An arginine on one helix of a DUF2218 domain-containing protein from Actinomycetes sits at the centre of the site considered here, with acidic residues nearby and a basic patch further along the surface. The binder is an antibody Fv, and its residues are numbered sequentially along each chain. All the structures and binding outcomes that follow come from computation, and none has been measured.

Target sequence: MTQQSFRQTANVTIDRPARYGKQLASHIGHKVTVDTVDNGWIAHIAGGLGSITPQASTLDLVAEGVDDASLERIKDVLERHLRKFAGELDIKVDWS

Starting Fv: VH: QVQLQESGPGLVAPSQSLSITCTVSGFSLTSYSVNWVRQPPGKGLEWLGMIVVNGSTIYNSALKSRLSISKDNSKSQVFLKMNSLHTDDTARYYCARLSRFGMSYWGQGTTLTVSS VL: DIVLTQSPASLSASVGETVTITCRASGNVDDLLAWYQQKQGKSPQLLVYYADRLADGVPSRFSGSGSGTQYSLKINSLQPEDFGSYYCQHDFVQPYTFGGGTKLEIK

Backbone model:
């Protein structure tokens, strides 16, 4: 199921993580299937999964691709829309 | 360097089965998925399906009942099988690797003619 | 499944002209749209990925644009080597699909 070589995480420090997490999931949900889970959302992108999990001071993103191409597409979708909603806020999206 | 090369039977009768092999080099099938695409003469490109790294497969919805994709990682080979051939299956068949930048690597294709 | 509809199906143009080819998606593909060029008898070659990014080695006279469900490929100052067929393709959700193609012919 999970492929460790095609999985990356970004723990984004952001004000109001739950608010931005819901906004991100709702926007993506107009385009793809997004599952609501106990503490976040899972989007189905490029054959893989993009997880959005608000924490106390971070919005945690996980990209799980079925290959390198899938992983990169999931990262792009999650990051591009979060940066758009965050506007001029000084957020850092560092994938590892 | 990254290469893909298709080989197949060339000519097959209707109702028979197709088997095409894609031999890859310069990358591992344990790291990259492979896509199959065909092109009938004078027509456009049609995505047939893919086999992902873990061996799972996805197929073109219209052709799913007749397609099977498999691979042998140790031989660096991907196999396309199509059953119950029609003359409409006459096409050039390609394998291609999807990368972060799109399908950047294509084989040169192999032509299949389905004729009585 | 997302259907990609290209327009026009064919066009004729002269060297030096500027042409635009369009691709309409039946659902939002979130900029995960690529353009390919195919010359007669050859394998397709990637021109544009992520809607507006040029692949390595592609001349700057090519440009992609669009978002959501509407995308375009523009070729400025056509050269003799630009004649051939052009295809859009998305990889936002499975199954992936190609557009029907646009044949660009010399006038």
């Amino acid at each position: 199921m999970t492929q460790q070589s095609f999985r990356q995480t970004a723990n984004v420090t952001i004000d109001r993580p739950a608010r931005y997490g819901k906004q991100l999931a709702s926007h993506i949900g107009h385009k793809v299937t997004v599952d609501t889970v106990d503490n976040g959302w899972i989007a189905h992108i490029a054959g893989g999964l993009g997880s959005i999990t608000p924490q106390a001071s971070t919005l945690d993103l996980v990209a799980e691709g079925v290959d390198d191409a899938s992983l990169e597409r999931i990262k792009d979708v999650l990051e591009r829309h979060l940066r758009k909603f965050a506007g001029e806020l000084d957020i850092k999206v560092d994938w590892s | 360097q990254v290469q893909l090369q298709e080989s197949g039977p060339g000519l097959v009768a209707p109702s028979q089965s197709l088997s095409i092999t894609c031999t890859v080099s310069g990358f591992s099938l344990t790291s990259y998925s492979v896509n199959w695409v065909r092109q009938p003469p004078g027509k456009g490109l049609e995505w047939l399906g893919m086999i992902v790294v873990n061996g799972s497969t996805i197929y073109n919805s219209a052709l799913k009942s007749r397609l099977s994709i498999s691979k042998d990682n140790s031989k660096s080979q991907v196999f396309l099988k199509m059953n119950s051939l029609h003359t409409d299956d006459t096409a050039r068949y390609y394998c291609a690797r999807l990368s972060r930048f799109g399908m950047s690597y294509w084989g040169q294709g192999t032509t299949l003619t389905v004729s009585s | 499944d997302i259907v990609l509809t290209q327009s026009p199906a064919s066009l004729s143009a002269s060297v030096g002209e500027t042409v635009t080819i369009t691709c309409r998606a039946s659902g939002n593909v979130d900029d995960l749209l690529a353009w390919y060029q195919q010359k007669q008898g050859k394998s397709p070659q990637l021109l544009v990925y992520y809607a507006d990014r040029l692949a390595d080695g592609v001349p700057s006279r090519f440009s992609g644009s669009g978002s959501g469900t509407q995308y375009s490929l523009k070729i400025n100052s056509l050269q003799p080597e630009d004649f051939g067929s052009y295809y859009c393709q998305h990889d936002f959700v499975q199954p992936y699909t190609f557009g029907g193609g646009t044949k660009l012919e010399i006038k």

In the starting model, that arginine, target R73, is enclosed by light-chain L32, Y50 and D91 and the backbone of CDR-H3. The light chain also reaches target K31, R80 and H81, while the heavy chain covers target F6, V66, D67, A69 and E72. Each design is made from, and compared with, the best sequence so far, called the template.

## Design 1: light-chain A55L

Light-chain A55 lies in CDR-L2 and has no steady contact with the target. The predicted effect of A55L on target engagement is negligible, and the template is unchanged.

Leucine makes no steady contact either. Around target R73, heavy-chain F101 replaces S99 as a backbone hydrogen-bond partner and light-chain Y50 adds a hydrogen bond, without evident benefit. The extra hydrophobic bulk is probably too far from the target to matter.

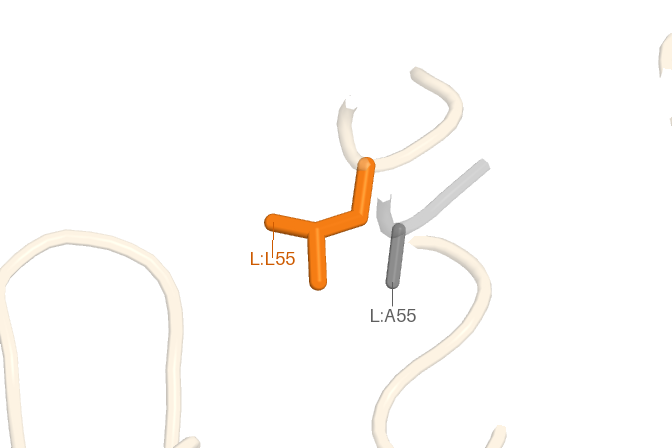
Light-chain A55L, with the old side chain in gray and the new one in orange; target residues, blue in these close-ups, are too distant to appear here. The close-ups each come from a single predicted structure, whose polar contacts are dashed; a bond that most other predictions lack is treated as absent in the text.

## Design 2: heavy-chain S33D + G102Y

Heavy-chain S33, in CDR-H1, hydrogen-bonds to target D67, and G102, in CDR-H3, only grazes target R73. The S33D + G102Y mutant is expected to bind far less avidly than the template and is discarded.

The model finds no reliable binding arrangement. Aspartate would bring a negative charge up against D67, and tyrosine would need room where glycine has no side chain at all. Either could account for the loss.

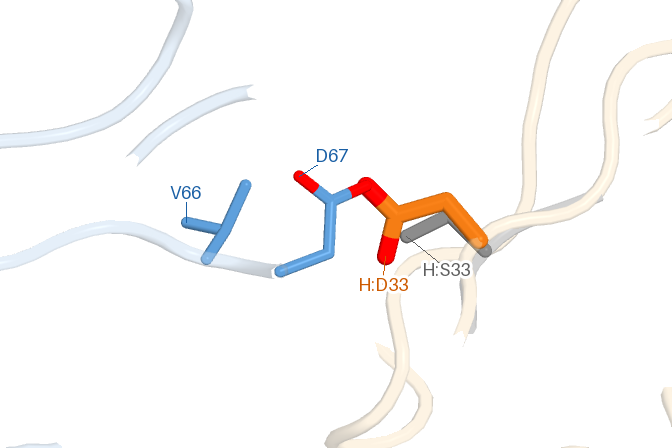
Heavy-chain S33D, overlaid on the template's pose, with target V66 and D67.

## Design 3: light-chain Q94L

Light-chain Q94, in CDR-L3, rests against target G47. With Q94L, predicted binding holds steady, so the template stays as it is.

Leucine rests against the same glycine, and heavy-chain V53 picks up a contact with target Q3. The contact with G47 seems to be simple surface packing, which a polar or a nonpolar side chain can supply.

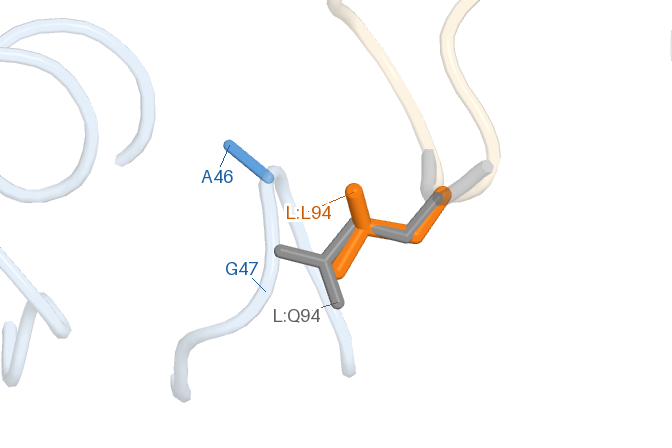
Light-chain Q94L beside target A46 and G47.

## Design 4: heavy-chain S99A + light-chain F92D

Heavy-chain S99, in CDR-H3, forms a backbone hydrogen bond with target R73. Light-chain F92, in CDR-L3, lies against target K31, V32, I45 and V77, and its main chain hydrogen-bonds to that of target A46. Together, the mutations sharply reduce modelled engagement and are not kept.

No dependable pose emerges. Alanine can in principle preserve a backbone bond, whereas aspartate would place a charge on a largely hydrophobic patch, where shedding water is costly. F92D is therefore the likelier cause, although the pair does not separate the two.

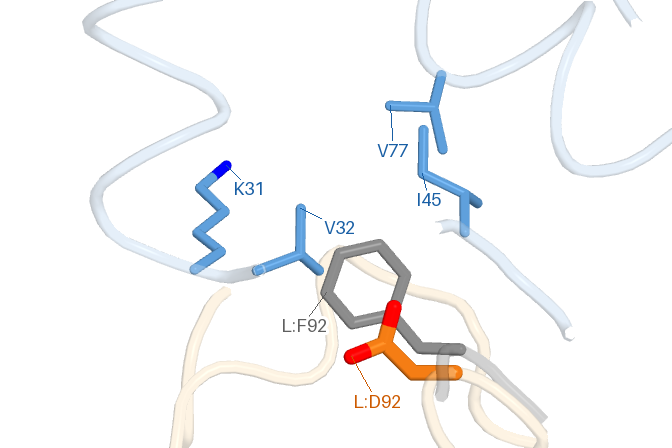
Light-chain F92D, overlaid on the template's pose, with target K31, V32, I45 and V77.

## Design 5: heavy-chain S33A + light-chain Y50H

Heavy-chain S33 supplies the hydrogen bond to target D67, while light-chain Y50, in CDR-L2, lies against target R73 and D76. The S33A + Y50H mutant is predicted to bind much more weakly than the template and is set aside.

Alanine, lacking a hydroxyl, only brushes D67, and the smaller histidine ring hardly reaches R73. Heavy-chain R100 also loses its backbone hydrogen bond to R73. Weakening both chains' hold at once plausibly explains the size of the drop.

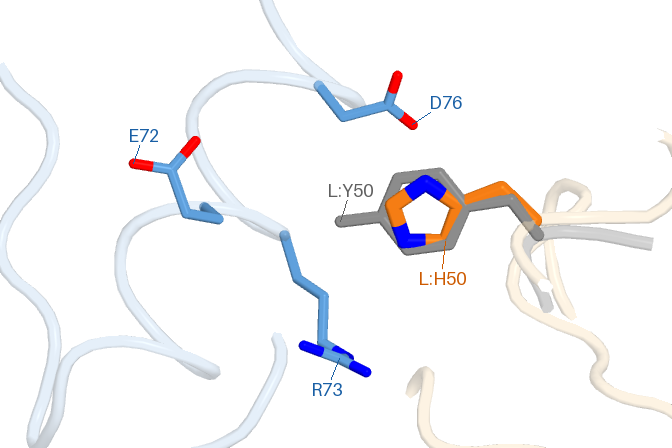
Light-chain Y50H with target E72, R73 and D76.

## Design 6: heavy-chain S104D + light-chain Q94L

Heavy-chain S104, in CDR-H3, has no steady target contact, and light-chain Q94 sits against target G47. The computed verdict on S104D + Q94L is improved binding, and this design becomes the template.

L94 keeps the contact with G47, and D104 still makes none. Elsewhere, heavy-chain R100 gains packing against target D68, while S99 loses its backbone bond to R73. Since Q94L alone was neutral, the gain probably depends on S104D, by itself or in combination. The aspartate may influence how CDR-H3 sits, but its own contacts offer no explanation.

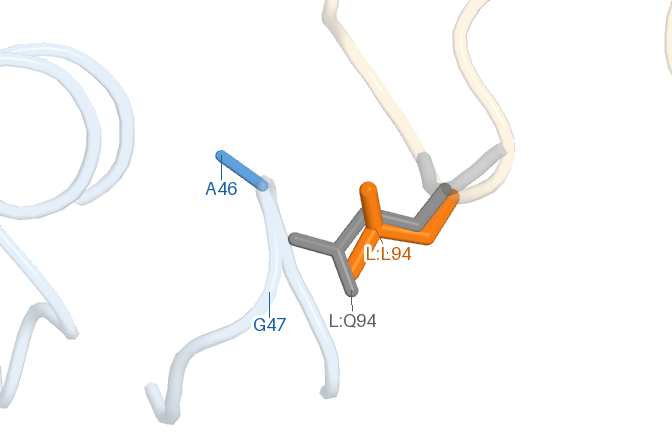
Light-chain Q94L, one of this design's two mutations, beside target A46 and G47.

## Design 7: heavy-chain S99T

In the new template, heavy-chain S99 makes only glancing contact with target A69 and R73. S99T lowers predicted engagement, so serine stays.

Threonine restores the backbone hydrogen bond to R73, but heavy-chain S31 loses its hydrogen bond to target Q4, and R100 no longer packs against D68. The branched side chain may shift the loop at its neighbours' expense. One new hydrogen bond need not improve an interface as a whole.

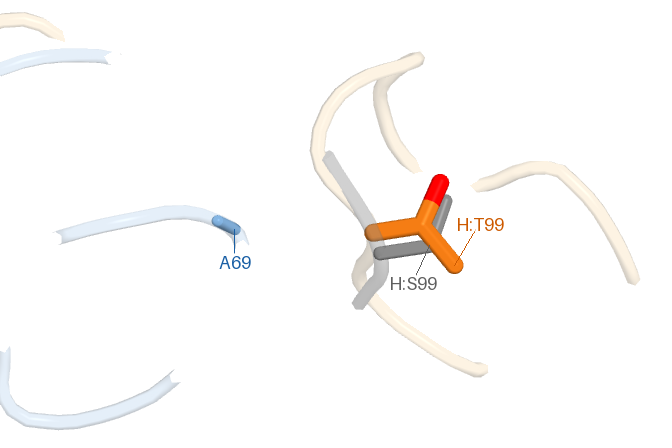
Heavy-chain S99T next to target A69.

## Design 8: light-chain F92L

Light-chain F92 spreads its ring across target K31, V32, I45 and V77 and pairs its backbone with target A46. The F92L mutant is expected to bind more avidly than the template, and the mutation is carried forward.

Of those packing partners, leucine keeps only V32, along with the backbone bond to A46. Light-chain Y50 gains a hydrogen bond to the backbone of target E72. A smaller side chain that is still hydrophobic may let the light chain settle more comfortably, even though it touches less of the target.

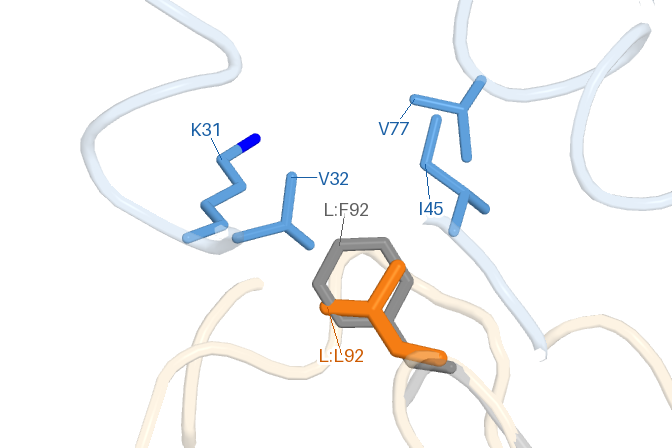
Light-chain F92L with target K31, V32, I45 and V77.

## Design 9: light-chain Y50N

Light-chain Y50 now bonds to the backbone of target E72 as well as lying against R73 and D76. Modelled binding worsens with Y50N, and tyrosine is retained.

Asparagine has no steady contact with the target, and heavy-chain R100 loses its packing against D68. Like histidine in design 5, asparagine seems too short to do the job of tyrosine, whose broad ring suits packing against an arginine.

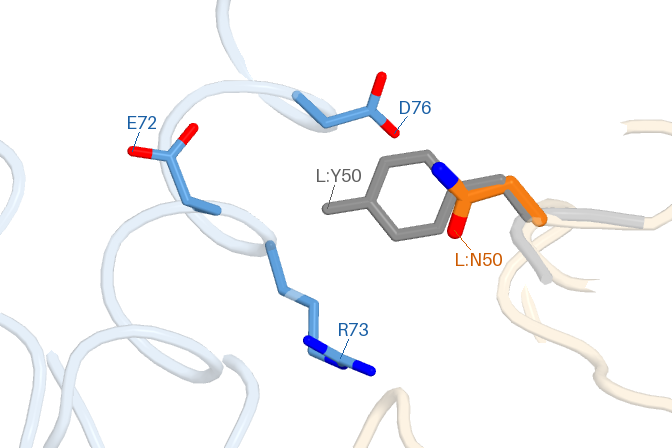
Light-chain Y50N with target E72, R73 and D76.

## Design 10: light-chain L94Q

Light-chain L94 rests against target G47, and L94Q returns it to the starting residue. Predicted engagement is comparable to that of the template, which keeps its leucine.

Glutamine makes the same contact. The exchange has now been neutral in both directions, strengthening the inference that heavy-chain S104D drives the gain in design 6.

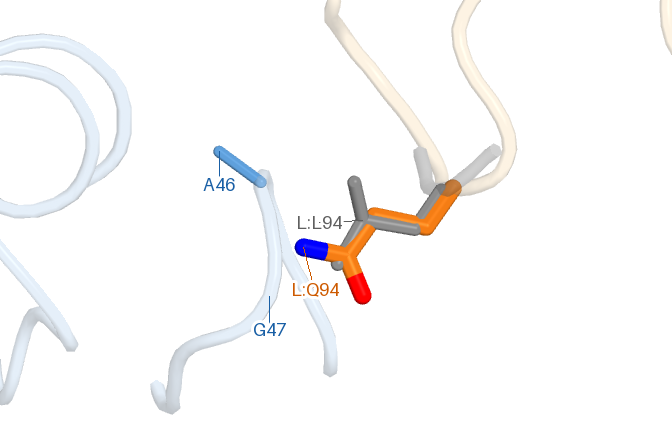
Light-chain L94Q beside target A46 and G47.

## Design 11: light-chain D30E + R53Y

Light-chain D30, in CDR-L1, forms salt bridges with target K31 and R80, a backbone hydrogen bond with R80 and a hydrogen bond with H81. Light-chain R53, in CDR-L2, just skims target D76. The D30E + R53Y mutant is predicted to bind far less avidly than the template and is dropped.

The model cannot place this Fv with confidence. Glutamate keeps the charge, but its extra methylene may misalign a closely fitted polar network. R53Y also removes a positive charge near D76, so the cause remains shared or uncertain.

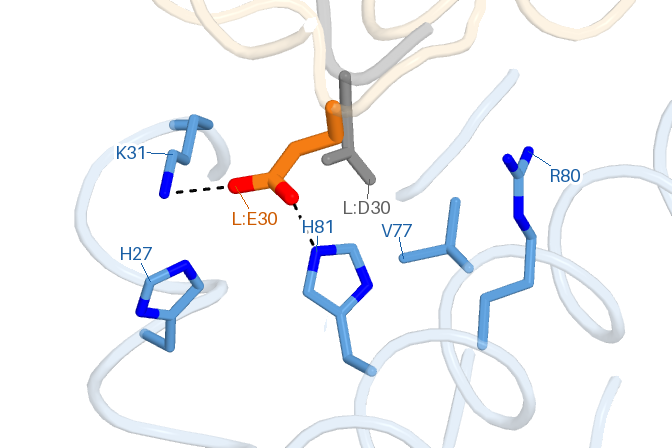
Light-chain D30E with target H27, K31, V77, R80 and H81.

## Design 12: heavy-chain V52G + light-chain D31S

Heavy-chain V52, in CDR-H2, packs against target V66, and light-chain D31, in CDR-L1, forms a salt bridge with target R80. The computed verdict on this pair is weaker binding, and the template stands.

Glycine scarcely reaches V66, serine has no steady contact, and heavy-chain R100 loses its packing against D68. A new hydrogen bond from light-chain Y96 to the backbone of target A46 does not compensate. The lost hydrophobic contact and the lost charge pair may both contribute.

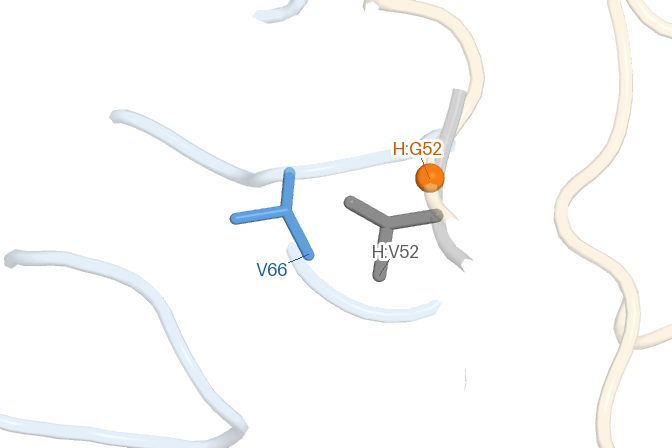
Heavy-chain V52G next to target V66.

## Design 13: heavy-chain T30Q + light-chain L92Q

Heavy-chain T30, in CDR-H1, lightly touches target Q4 and F6. Light-chain L92 packs against target V32 and shares a backbone bond with A46. With T30Q + L92Q, predicted engagement falls steeply, and neither mutation is adopted.

No well-defined complex is obtained. Glutamine is close to leucine in size but brings a polar amide to the hydrophobic patch. This echoes the aspartate in design 4, although both results involve a second mutation.

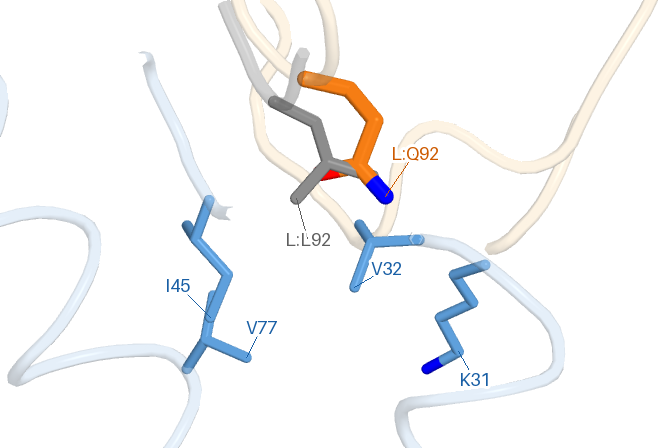
Light-chain L92Q, overlaid on the template's pose, with target K31, V32, I45 and V77.

## Design 14: heavy-chain G102Y + light-chain D30G

Heavy-chain G102 lies at the edge of target R73, while light-chain D30 engages target K31, R80 and H81. The G102Y + D30G mutant is expected to bind much more weakly than the template and goes no further.

Again the pose is unresolved. Glycine removes the carboxylate that serves the basic patch, and tyrosine may crowd R73. Each position has appeared in an earlier large loss, but neither is ever changed alone.

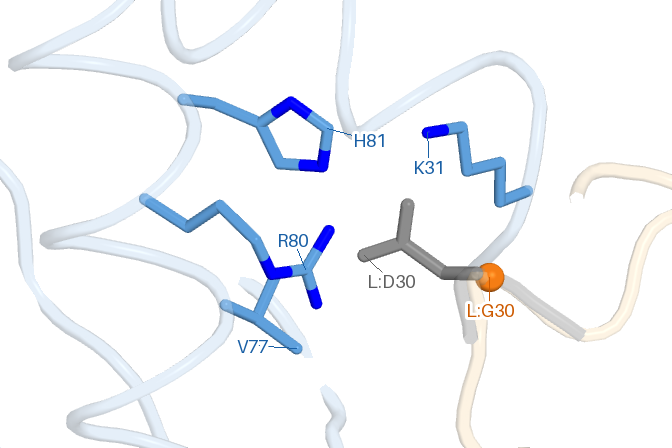
Light-chain D30G with target K31, V77, R80 and H81.

## Design 15: heavy-chain V53P + light-chain Y96F

Heavy-chain V53, in CDR-H2, packs against target F6 and D67, and light-chain Y96, in CDR-L3, grazes target A46. Modelled binding improves with V53P + Y96F, making this design the template.

Proline keeps both of valine's contacts, phenylalanine has no steady contact, and light-chain Y50 loses its bond to the E72 backbone. The contacts do not explain the gain. Proline may stiffen CDR-H2 in a useful shape, or removing the tyrosine hydroxyl may help, but neither mutation can be credited alone.

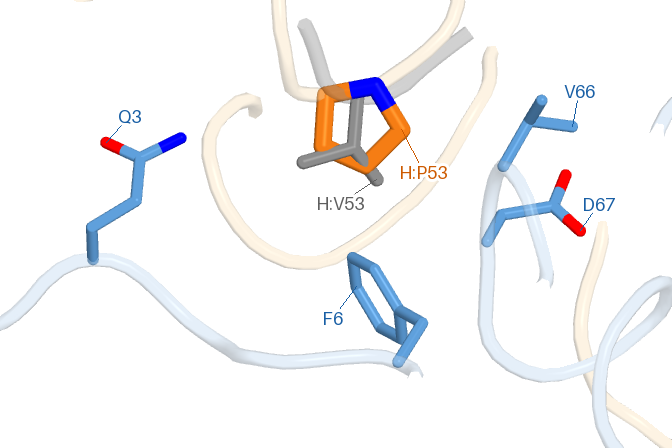
Heavy-chain V53P with target Q3, F6, V66 and D67.

## Design 16: heavy-chain R100K

Heavy-chain R100, in CDR-H3, packs against and forms salt bridges with target D68 and E72, and its backbone bonds to target R73. R100K leaves predicted engagement about the same, so the template keeps arginine.

Lysine retains the packing against E72 and the backbone bond, and heavy-chain F101 adds a backbone bond to R73. The salt bridges disappear at no clear cost, which suggests that a long, positive side chain is enough here.

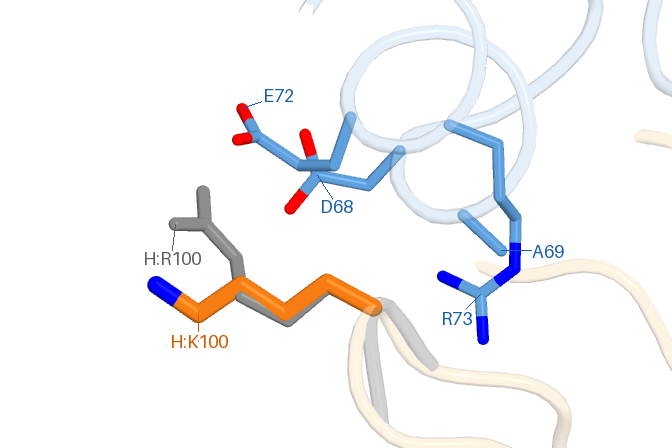
Heavy-chain R100K with target D68, A69, E72 and R73.

## What the target wants

The best design is design 15, which carries heavy-chain V53P + S104D and light-chain F92L + Q94L + Y96F. It is predicted to bind far better than the starting Fv, with a confidently modelled interface.

Best Fv: VH: QVQLQESGPGLVAPSQSLSITCTVSGFSLTSYSVNWVRQPPGKGLEWLGMIVPNGSTIYNSALKSRLSISKDNSKSQVFLKMNSLHTDDTARYYCARLSRFGMDYWGQGTTLTVSS VL: DIVLTQSPASLSASVGETVTITCRASGNVDDLLAWYQQKQGKSPQLLVYYADRLADGVPSRFSGSGSGTQYSLKINSLQPEDFGSYYCQHDLVLPFTFGGGTKLEIK

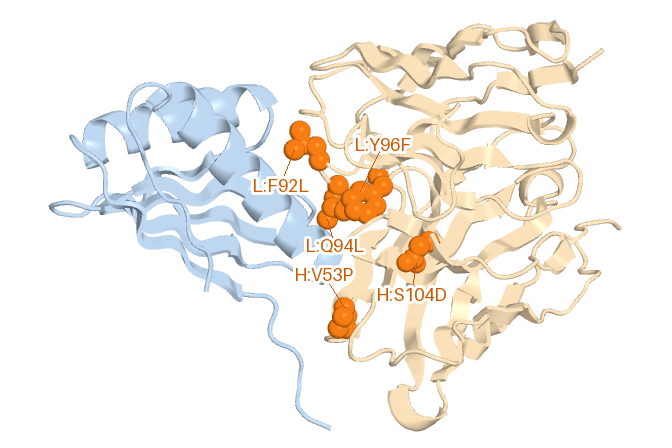
The complete complex, with the target in pale blue, the Fv in pale orange and the side chains that differ from the start as orange spheres.

The predictions favor enclosing target R73 with a large aromatic at light-chain 50, together with light-chain L32 and D91, which are never varied. They favor aspartates at light-chain 30 and 31 facing the basic patch of target K31, R80 and H81, and a medium-sized hydrophobic residue at light-chain 92 against target V32. Light-chain 94 accepts either leucine or glutamine.

On the heavy chain, the preferred arrangement is serine at 33 for target D67, valine at 52 for target V66, and arginine or lysine at 100 near target D68 and E72. Heavy-chain D104, and the pairing of heavy-chain P53 with light-chain F96, are favored for reasons the contacts leave open.

The clearest mutations to avoid are light-chain Y50N and heavy-chain S99T, each predicted to weaken binding by itself. Evidence from paired mutations also argues against polar residues at light-chain 92, changing the length or charge of light-chain D30, replacing heavy-chain S33, adding bulk at heavy-chain 102, and trimming heavy-chain V52 together with light-chain D31.